# Mutating a minibinder against a MarR family regulator

The target is a MarR family transcriptional regulator from Hyphomicrobiales, possibly just one domain of it. The site is a mostly helical surface where hydrophobic side chains are bordered by charged ones.

Target sequence: MAKAAKPARKAQPHTVAIKDKDYFVLASFRRSLRNFLNFSEQAAQKRGLTPKQHQAILAIRGFAKEDGVAIGDLADHLHLKHHTTVELVDRLVRGKLVVRKTDRTDRRRVLLQLTPKANTALKTLSGIHMAEIRRNAPGMIKLLKQLS

Starting 67-residue minibinder: SMEDALALVFADNPRLAQLAVDKYLDALERAGGSSEEDRDAALEVALIPAFMFLIPDEEFRRRRRSS

Co-folded model of the target and the binder:
């Protein structure tokens, strides 16, 4: 197990000099990110989801443990306040995308699970996003190589 | 280094920068080599999760308000 091999790189070191040619490459990469975000918003909207709803179902699916995801953990993953997360979950429940379940071992604990409807929507959206990332990857890799 | 390049392009989101670097290095280790093909594949592997988690980024919300 190669644990301690990772360096403690916590900040952008000032030893990385930014050259004039680097600004074009950075701007180009940022444009690709913005284009992807616009694509992602449009894809979610076509399926009746806000970007925040898409974020939430992805997080529930991706961070679920055996019995689901607690509301507090979802709030942490989304960087949202608890109250905001409860409102979002309420909307997801009304849309039949999420169900609340009481934890079998702690009845005060509420766990979130995706419905089949949400899993189907997420599978479609994830496939669409993966295809778009793969389509743009060669150009983005070229930009990264110019910075290295 | 490529690690520095990934950190630079994701500088506004240190979590995504670290995720991309970690995925890149892990993919290289699993490949067992460092051919150009191995590096390109490792970069693609790193970009996928960085972009997937970009959707919940607070920058996405700010950018939507400013457009």
């Amino acid at each position: 197990m190669a644990k301690a091999a990772k360096p403690a790189r916590k900040a952008q070191p000032h030893t990385v000099a930014i050259k004039d040619k680097d600004y074009f490459v950075l701007a180009s990469f940022r444009r690709s990110l913005r284009n992807f975000l616009n694509f992602s918003e449009q894809a979610a909207q076509k399926r009746g989801l806000t970007p925040k709803q898409h974020q939430a179902i992805l997080a529930i699916r991706g961070f679920a443990k055996e019995d689901g995801v607690a509301i507090g953990d979802l709030a942490d993953h989304l960087h949202l306040k608890h109250h905001t997360t409860v409102e979002l979950v309420d909307r997801l429940v009304r849309g039949k995308l999420v169900v609340r379940k009481t934890d079998r071992t702690d009845r005060r604990r509420v766990l979130l699970q995706l419905t089949p409807k949400a899993n189907t929507a997420l599978k479609t959206l994830s496939g669409i996003h993966m295809a778009e990332i793969r389509r743009n990857a060669p150009g983005m890799i070229k930009l990264l190589k110019q910075l290295s | 280094s490529m690690e520095d390049a990934l950190a630079l392009v994701f500088a506004d989101n240190p979590r995504l920068a670290q995720l991309a670097v970690d995925k890149y290095l892990d993919a290289l280790e699993r490949a067992g080599g460092s051919s150009e093909e191995d590096r390109d594949a490792a970069l693609e592997v790193a970009l996928i999760p960085a972009f997937m988690f970009l959707i919940p980024d607070e920058e996405f919300r700010r950018r939507r308000r400013s457009s």

The binder's helix 1 starts out against target Leu26, Phe29, Leu144 and Leu147. Helix 3 covers target Phe36, Ile133 and Met140, and helix 4 lies near target Leu37 and Glu41. All structures and binding outcomes here are computed, with no experiment behind them.

Each variant is built on the running best, initially the starting design. Residues belong to the binder unless marked as the target's.

## F60Y+R63K

The F60Y+R63K change hurts predicted binding. In helix 4, Phe60 rests on target Leu37 and Pro51, while Arg63 hydrogen-bonds to target Asn38 and sits near the like-charged target Arg34. The binder shifts, and neither replacement keeps a steady contact. Tyrosine's hydroxyl may suit that greasy spot poorly, but the lost hydrogen bond could matter too.

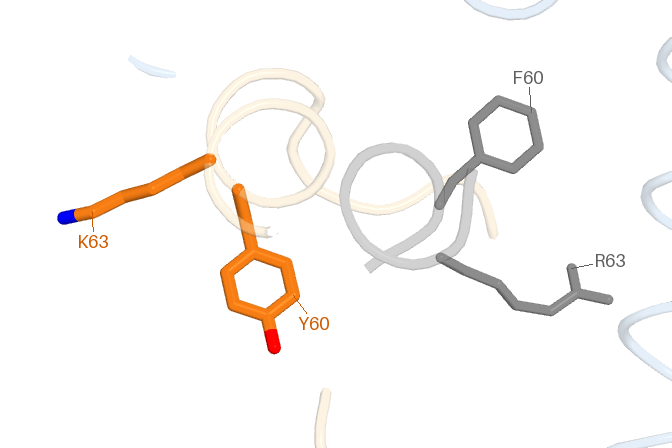
F60Y+R63K with the old binder laid onto the new pose, old side chains gray and new ones orange; target residues, blue in the close-ups, are too distant to be drawn here. Here and below, any dashes link polar atoms that lie close in one sampled model; the discussion ignores those that don't recur across predictions.

## I55L+P56D+E59D

With I55L+P56D+E59D, binding drops in the model. Ile55 in helix 3 leans on target Gln55, whereas Leu55 reaches target Phe36, Leu37 and His129. Leu55 and the loop's Asp56 both form backbone hydrogen bonds with target Gln55, which Asp59 only grazes. However, Met52 loses target Ser126 and Ile133, and Phe53 loses target Phe63, so the local gains may cost packing nearby.

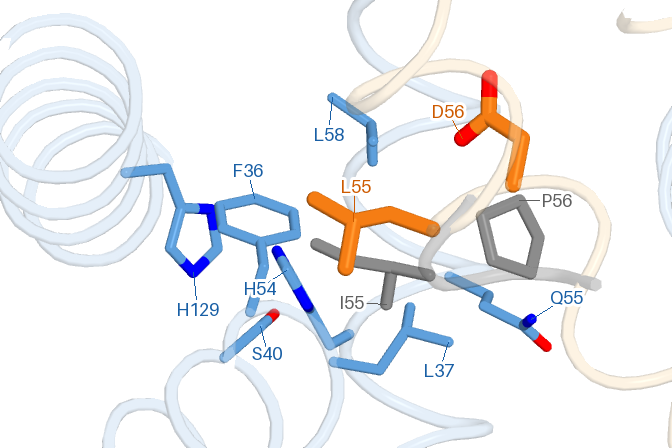
I55L and P56D with target Phe36, Leu37, Gln55 and His129.

## L8F+D12F

The model places L8F+D12F far below the running best. Leu8 in helix 1 fits against target Ile18, Leu26 and Leu147, and Asp12 in the following loop makes a salt bridge with target Arg30. The variant has no reliable placement, so its contacts are unknown. Plausibly one ring crowds the leucine's space while the other removes a useful charge pair.

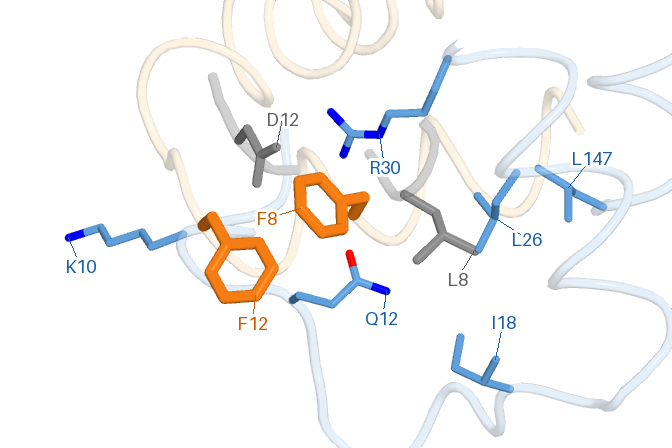
L8F+D12F laid onto the earlier design's pose, with target Ile18, Leu26, Arg30 and Leu147.

## S1E+L47F+P56Y

The expected effect of S1E+L47F+P56Y on affinity is detrimental. Position 1 only brushes target Ser148 either way. Leu47 in helix 3 lightly touches a hydrophobic patch, and Phe47 presses on target Ala137, Met140, Ile141 and Leu144. Tyr56 adds contacts with target Phe63 and Leu78, plus a hydrogen bond to the target's His77 backbone.

Meanwhile Ala5, Met52 and Phe53 lose target Ser148, Ile133 and Phe63, respectively. The larger rings may be displacing other parts of the interface.

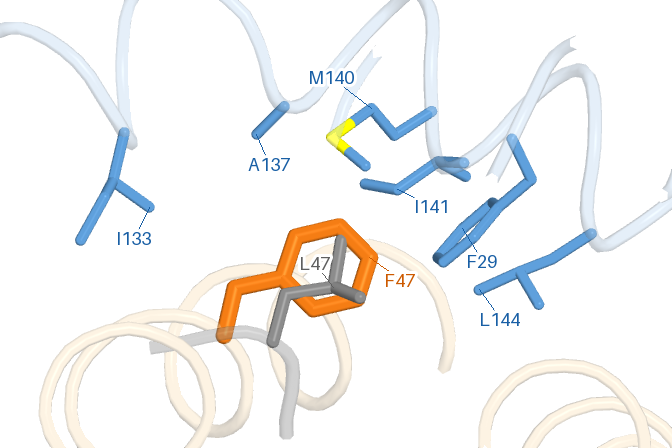
L47F with target Ala137, Met140, Ile141 and Leu144.

## S1N+P56E

Per the model, S1N+P56E probably leaves affinity about unchanged. Asn1 stays marginal, and Glu56 just reaches target Leu58, where Pro56 has no steady partner. As the binder shifts, Ile55 trades target Gln55 for target Phe36 and His129, while Met52 and Phe53 lose some packing. Gains and losses may cancel, and the starting design stays the running best.

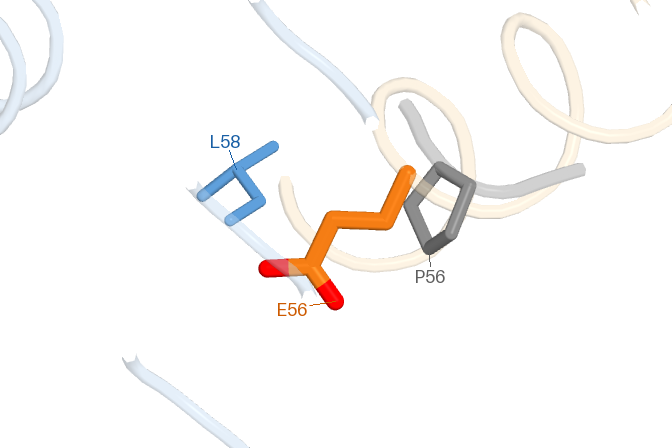
P56E beside target Leu58, with the old binder laid onto the new pose.

## V45T+P56G+R64L

The V45T+P56G+R64L change helps predicted binding. Position 45 makes no steady contact either way, and Gly56 skims target Pro51, Lys52 and Gln55. In helix 4, Arg64's salt bridge with target Glu41 gives way to Leu64 packing against target Arg30, Leu33 and Arg34. Leucine can suit such a spot because arginine's stem is nonpolar.

The binder moves, bringing Phe60 onto target Leu33 and Arg61 onto target Leu37, while Leu54 loosens. Glycine's flexibility may let helix 4 settle, though no single mutation can take the credit. All three carry forward.

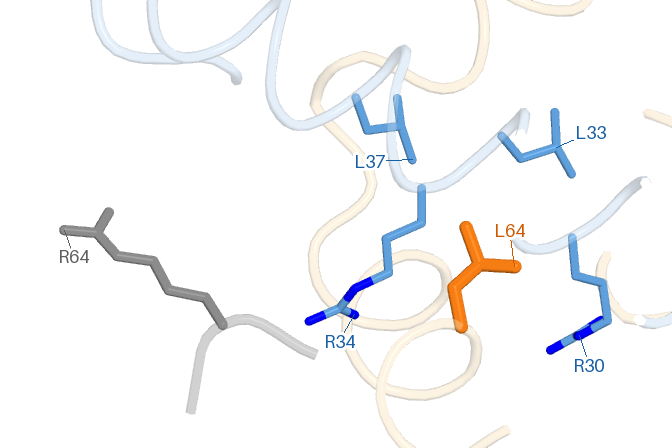
R64L with target Arg30, Leu33, Arg34 and Leu37, the old binder laid onto the new pose.

## F53I+I55A

With F53I+I55A, modelled binding falls. Phe53's faint contact with target Gln55 disappears. Ile55 spans target Phe36 and His54, but Ala55 keeps only the phenylalanine, and Phe10 loses target Leu33. Other helix 3 residues gain contacts, yet these apparently do not make up for the smaller side chains.

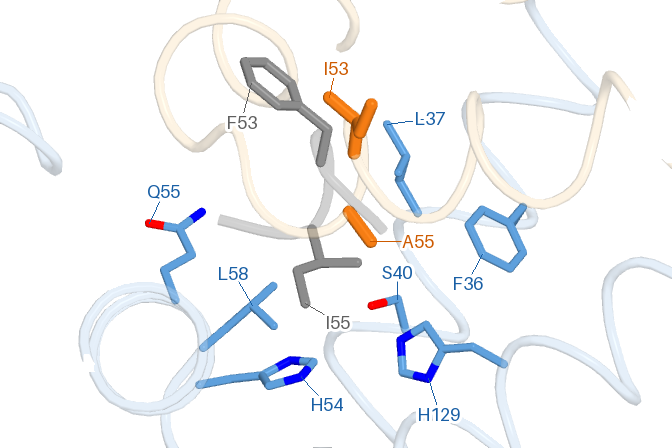
F53I+I55A with target Phe36, His54 and Gln55.

## V9P+L54F

The prediction puts V9P+L54F far below the running best. Val9 sits on target Phe29 and Leu144, while Leu54 lightly touches target Leu33 and Leu37. No dependable complex emerges. Proline lacks the backbone NH that a helix uses for hydrogen bonding, so it may distort helix 1, and the ring at 54 may also fit badly.

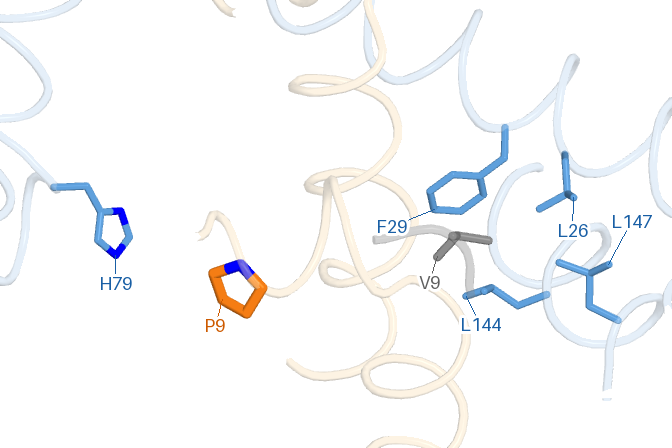
V9P laid onto the earlier design's pose, with target Leu26, Phe29, Leu144 and Leu147.

## E36I+F51P+E58M

The expected effect of E36I+F51P+E58M on affinity is strongly detrimental. Glu36 forms a salt bridge with target Lys145, Glu58 lies against target Lys52, and Phe51 nests among target Leu33, Phe36, Ile133 and Met140. The model cannot place this variant with confidence. Proline in helix 3 is an obvious suspect, but acids beside target lysines are lost too.

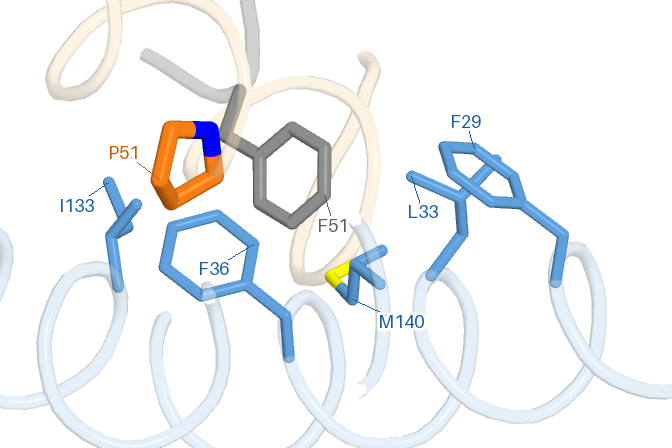
F51P laid onto the earlier design's pose, with target Leu33, Phe36, Ile133 and Met140.

## L43G+E44Q

Per the model, L43G+E44Q probably lowers affinity sharply. In helix 3, Leu43 covers target Ile141, and Glu44 lies against target Arg134 and Ala137. The variant's position on the target is uncertain. Glycine removes a hydrophobic side chain and tends to weaken helices, while glutamine removes a negative charge near an arginine. Either could contribute.

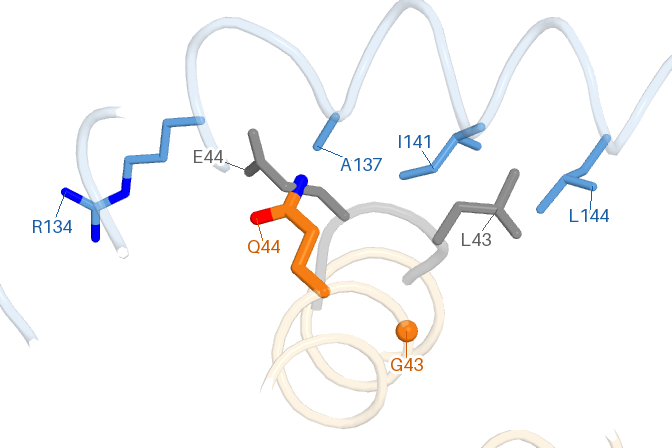
L43G+E44Q with target Arg134, Ala137, Ile141 and Leu144.

## A5L+L47K+E58F

The A5L+L47K+E58F change badly hurts predicted binding, leaving no trustworthy pose. Ala5 in helix 1 sits close against target Leu147 and Ser148, where leucine may not fit. Lys47 would put a charge by the hydrophobic patch around target Met140, and Phe58 removes the acid beside target Lys52.

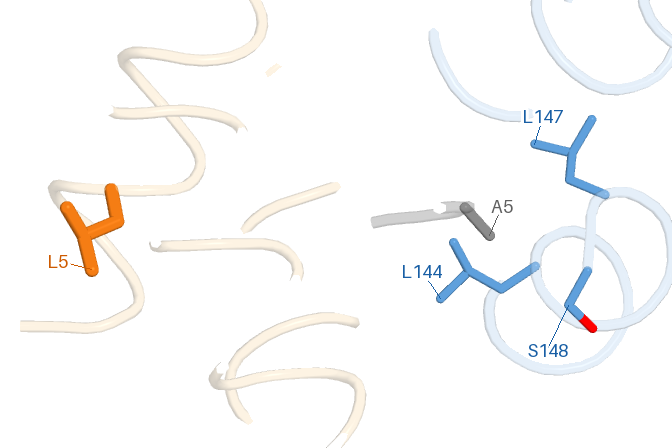
A5L laid onto the earlier design's pose, with target Leu144, Leu147 and Ser148.

## M52G+S67N

With M52G+S67N, binding drops in the model. Met52 reaches from helix 3 to target Leu58 and His129, and glycine holds neither. At the C-terminus, Ser67's hydrogen bond to target Arg30 becomes a glancing contact from Asn67. Both positions give something up, so the cost could come from either.

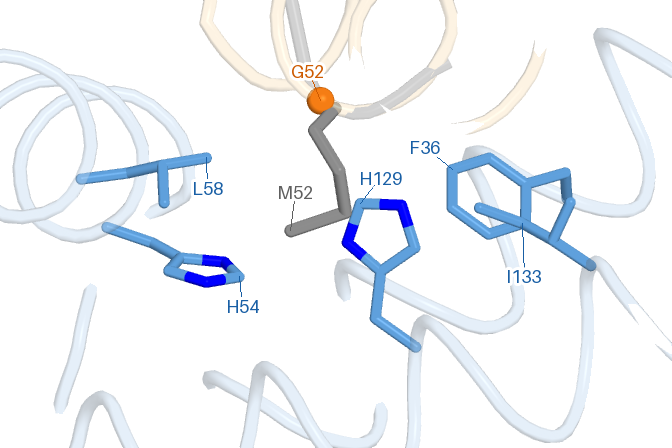
M52G with target Phe36, Leu58, His129 and Ile133.

## D22E+F51L

The model places D22E+F51L above the running best. Position 22 in helix 2 has no steady target contact before or after. Leu51 keeps the phenylalanine's contacts with target Phe36, Ile133 and Met140 but drops target Leu33, so the contacts alone do not explain the gain. Leucine may fit more comfortably, or glutamate may favor the binder's own helix. Both mutations are kept.

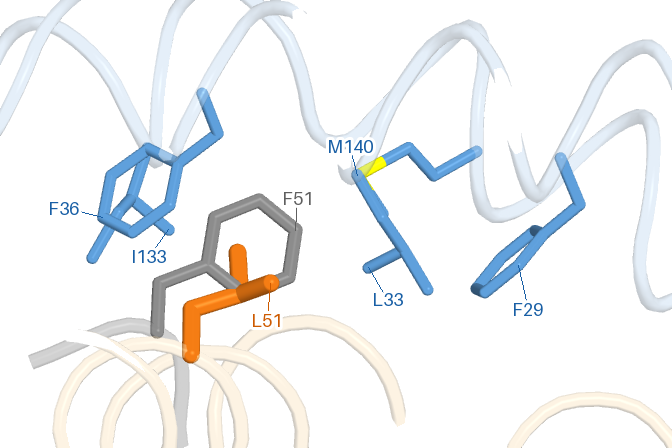
F51L with target Leu33, Phe36, Ile133 and Met140.

## P49A+S67Q

The expected effect of P49A+S67Q on affinity is beneficial. Neither Pro49 nor Ala49 steadily touches the target, but alanine may make helix 3 more regular. Nearby, Leu47 gains target Phe29 while Glu44 loses target Ala137. Gln67 preserves the hydrogen bond to target Arg30 that the earlier Asn67 variant lacks, perhaps through its longer reach. The pair carries forward.

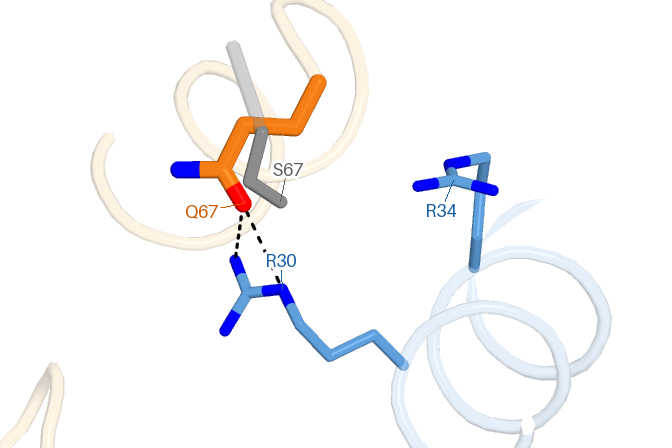
S67Q with target Arg30 and Arg34.

## F10Y+L54Y

Per the model, F10Y+L54Y probably lowers affinity. Tyr10 in helix 1 keeps Phe10's partners, target Phe29 and Leu33, while Tyr54 loses Leu54's light contacts. Despite some gains elsewhere, Leu51 loses target Met140, Ile55 loses target Gln55, and Phe60 loses target Leu33. A ring at 54 may disturb its neighbors, which would also fit the L54F variant.

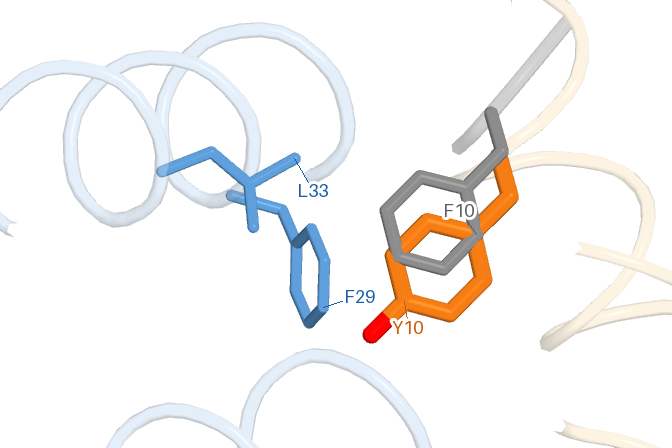
F10Y with target Phe29 and Leu33.

## A5F+L51I+I55A

The A5F+L51I+I55A change greatly hurts predicted binding, and no reliable complex results. Phe5 puts bulk where alanine meets target Leu147 and Ser148. Ile51 moves the side-chain branch closer to the backbone, which may suit target Phe36, Ile133 and Met140 less well. Ala55 shortens a residue that spans target Phe36, His54 and Gln55. Their separate effects are unknown.

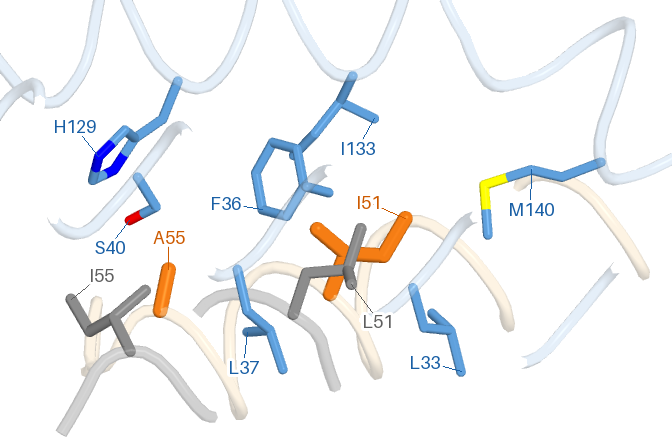
L51I+I55A laid onto the earlier design's pose, with target Phe36, His129, Ile133 and Met140.

## The resulting design

The overall best carries D22E+V45T+P49A+F51L+P56G+R64L+S67Q. Its predicted binding is far better than the starting design's, and its interface is modelled with confidence.

Final sequence: SMEDALALVFADNPRLAQLAVEKYLDALERAGGSSEEDRDAALETALIAALMFLIGDEEFRRRLRSQ

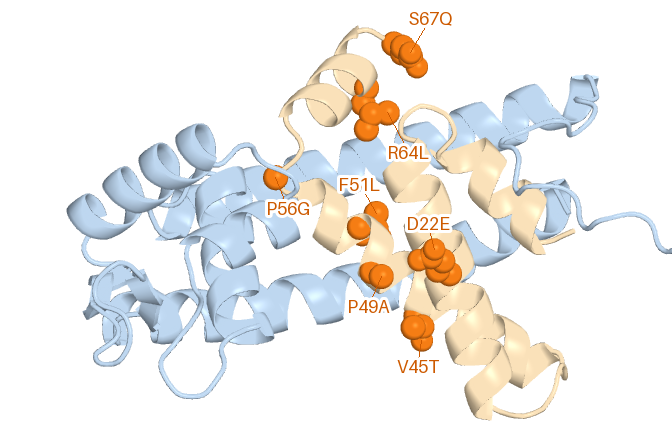
The whole final complex, with the target pale blue, the binder pale orange and side chains that differ from the start as orange spheres.

## What this target wants from a binder

The predictions favor moderately sized hydrophobic side chains in the center. On helix 1, Met2, Ala5, Leu8, Val9 and Phe10 cover the surface around target Phe29, Leu144 and Leu147. On helix 3, Leu43, Leu47, Leu51, Met52 and Ile55 span target Ile141, Met140, Ile133, His129 and Phe36. On helix 4, Phe60 and Leu64 meet target Leu33, following a flexible Gly56 in the loop.

At the rim, the favored design pairs Asp12 and Gln67 with target Arg30, Glu36 and Asp40 with target Lys145, and Arg61 and Arg65 with target Glu41. Glu58 stays beside target Lys52.

The predictions argue against proline or glycine at helical contact positions, extra bulk at 5, 8 or 54, a charge or ring at 47, alanine at 55, and hydrophobic replacements for the rim acids. Every variant combines mutations, so these preferences for individual positions remain inferences.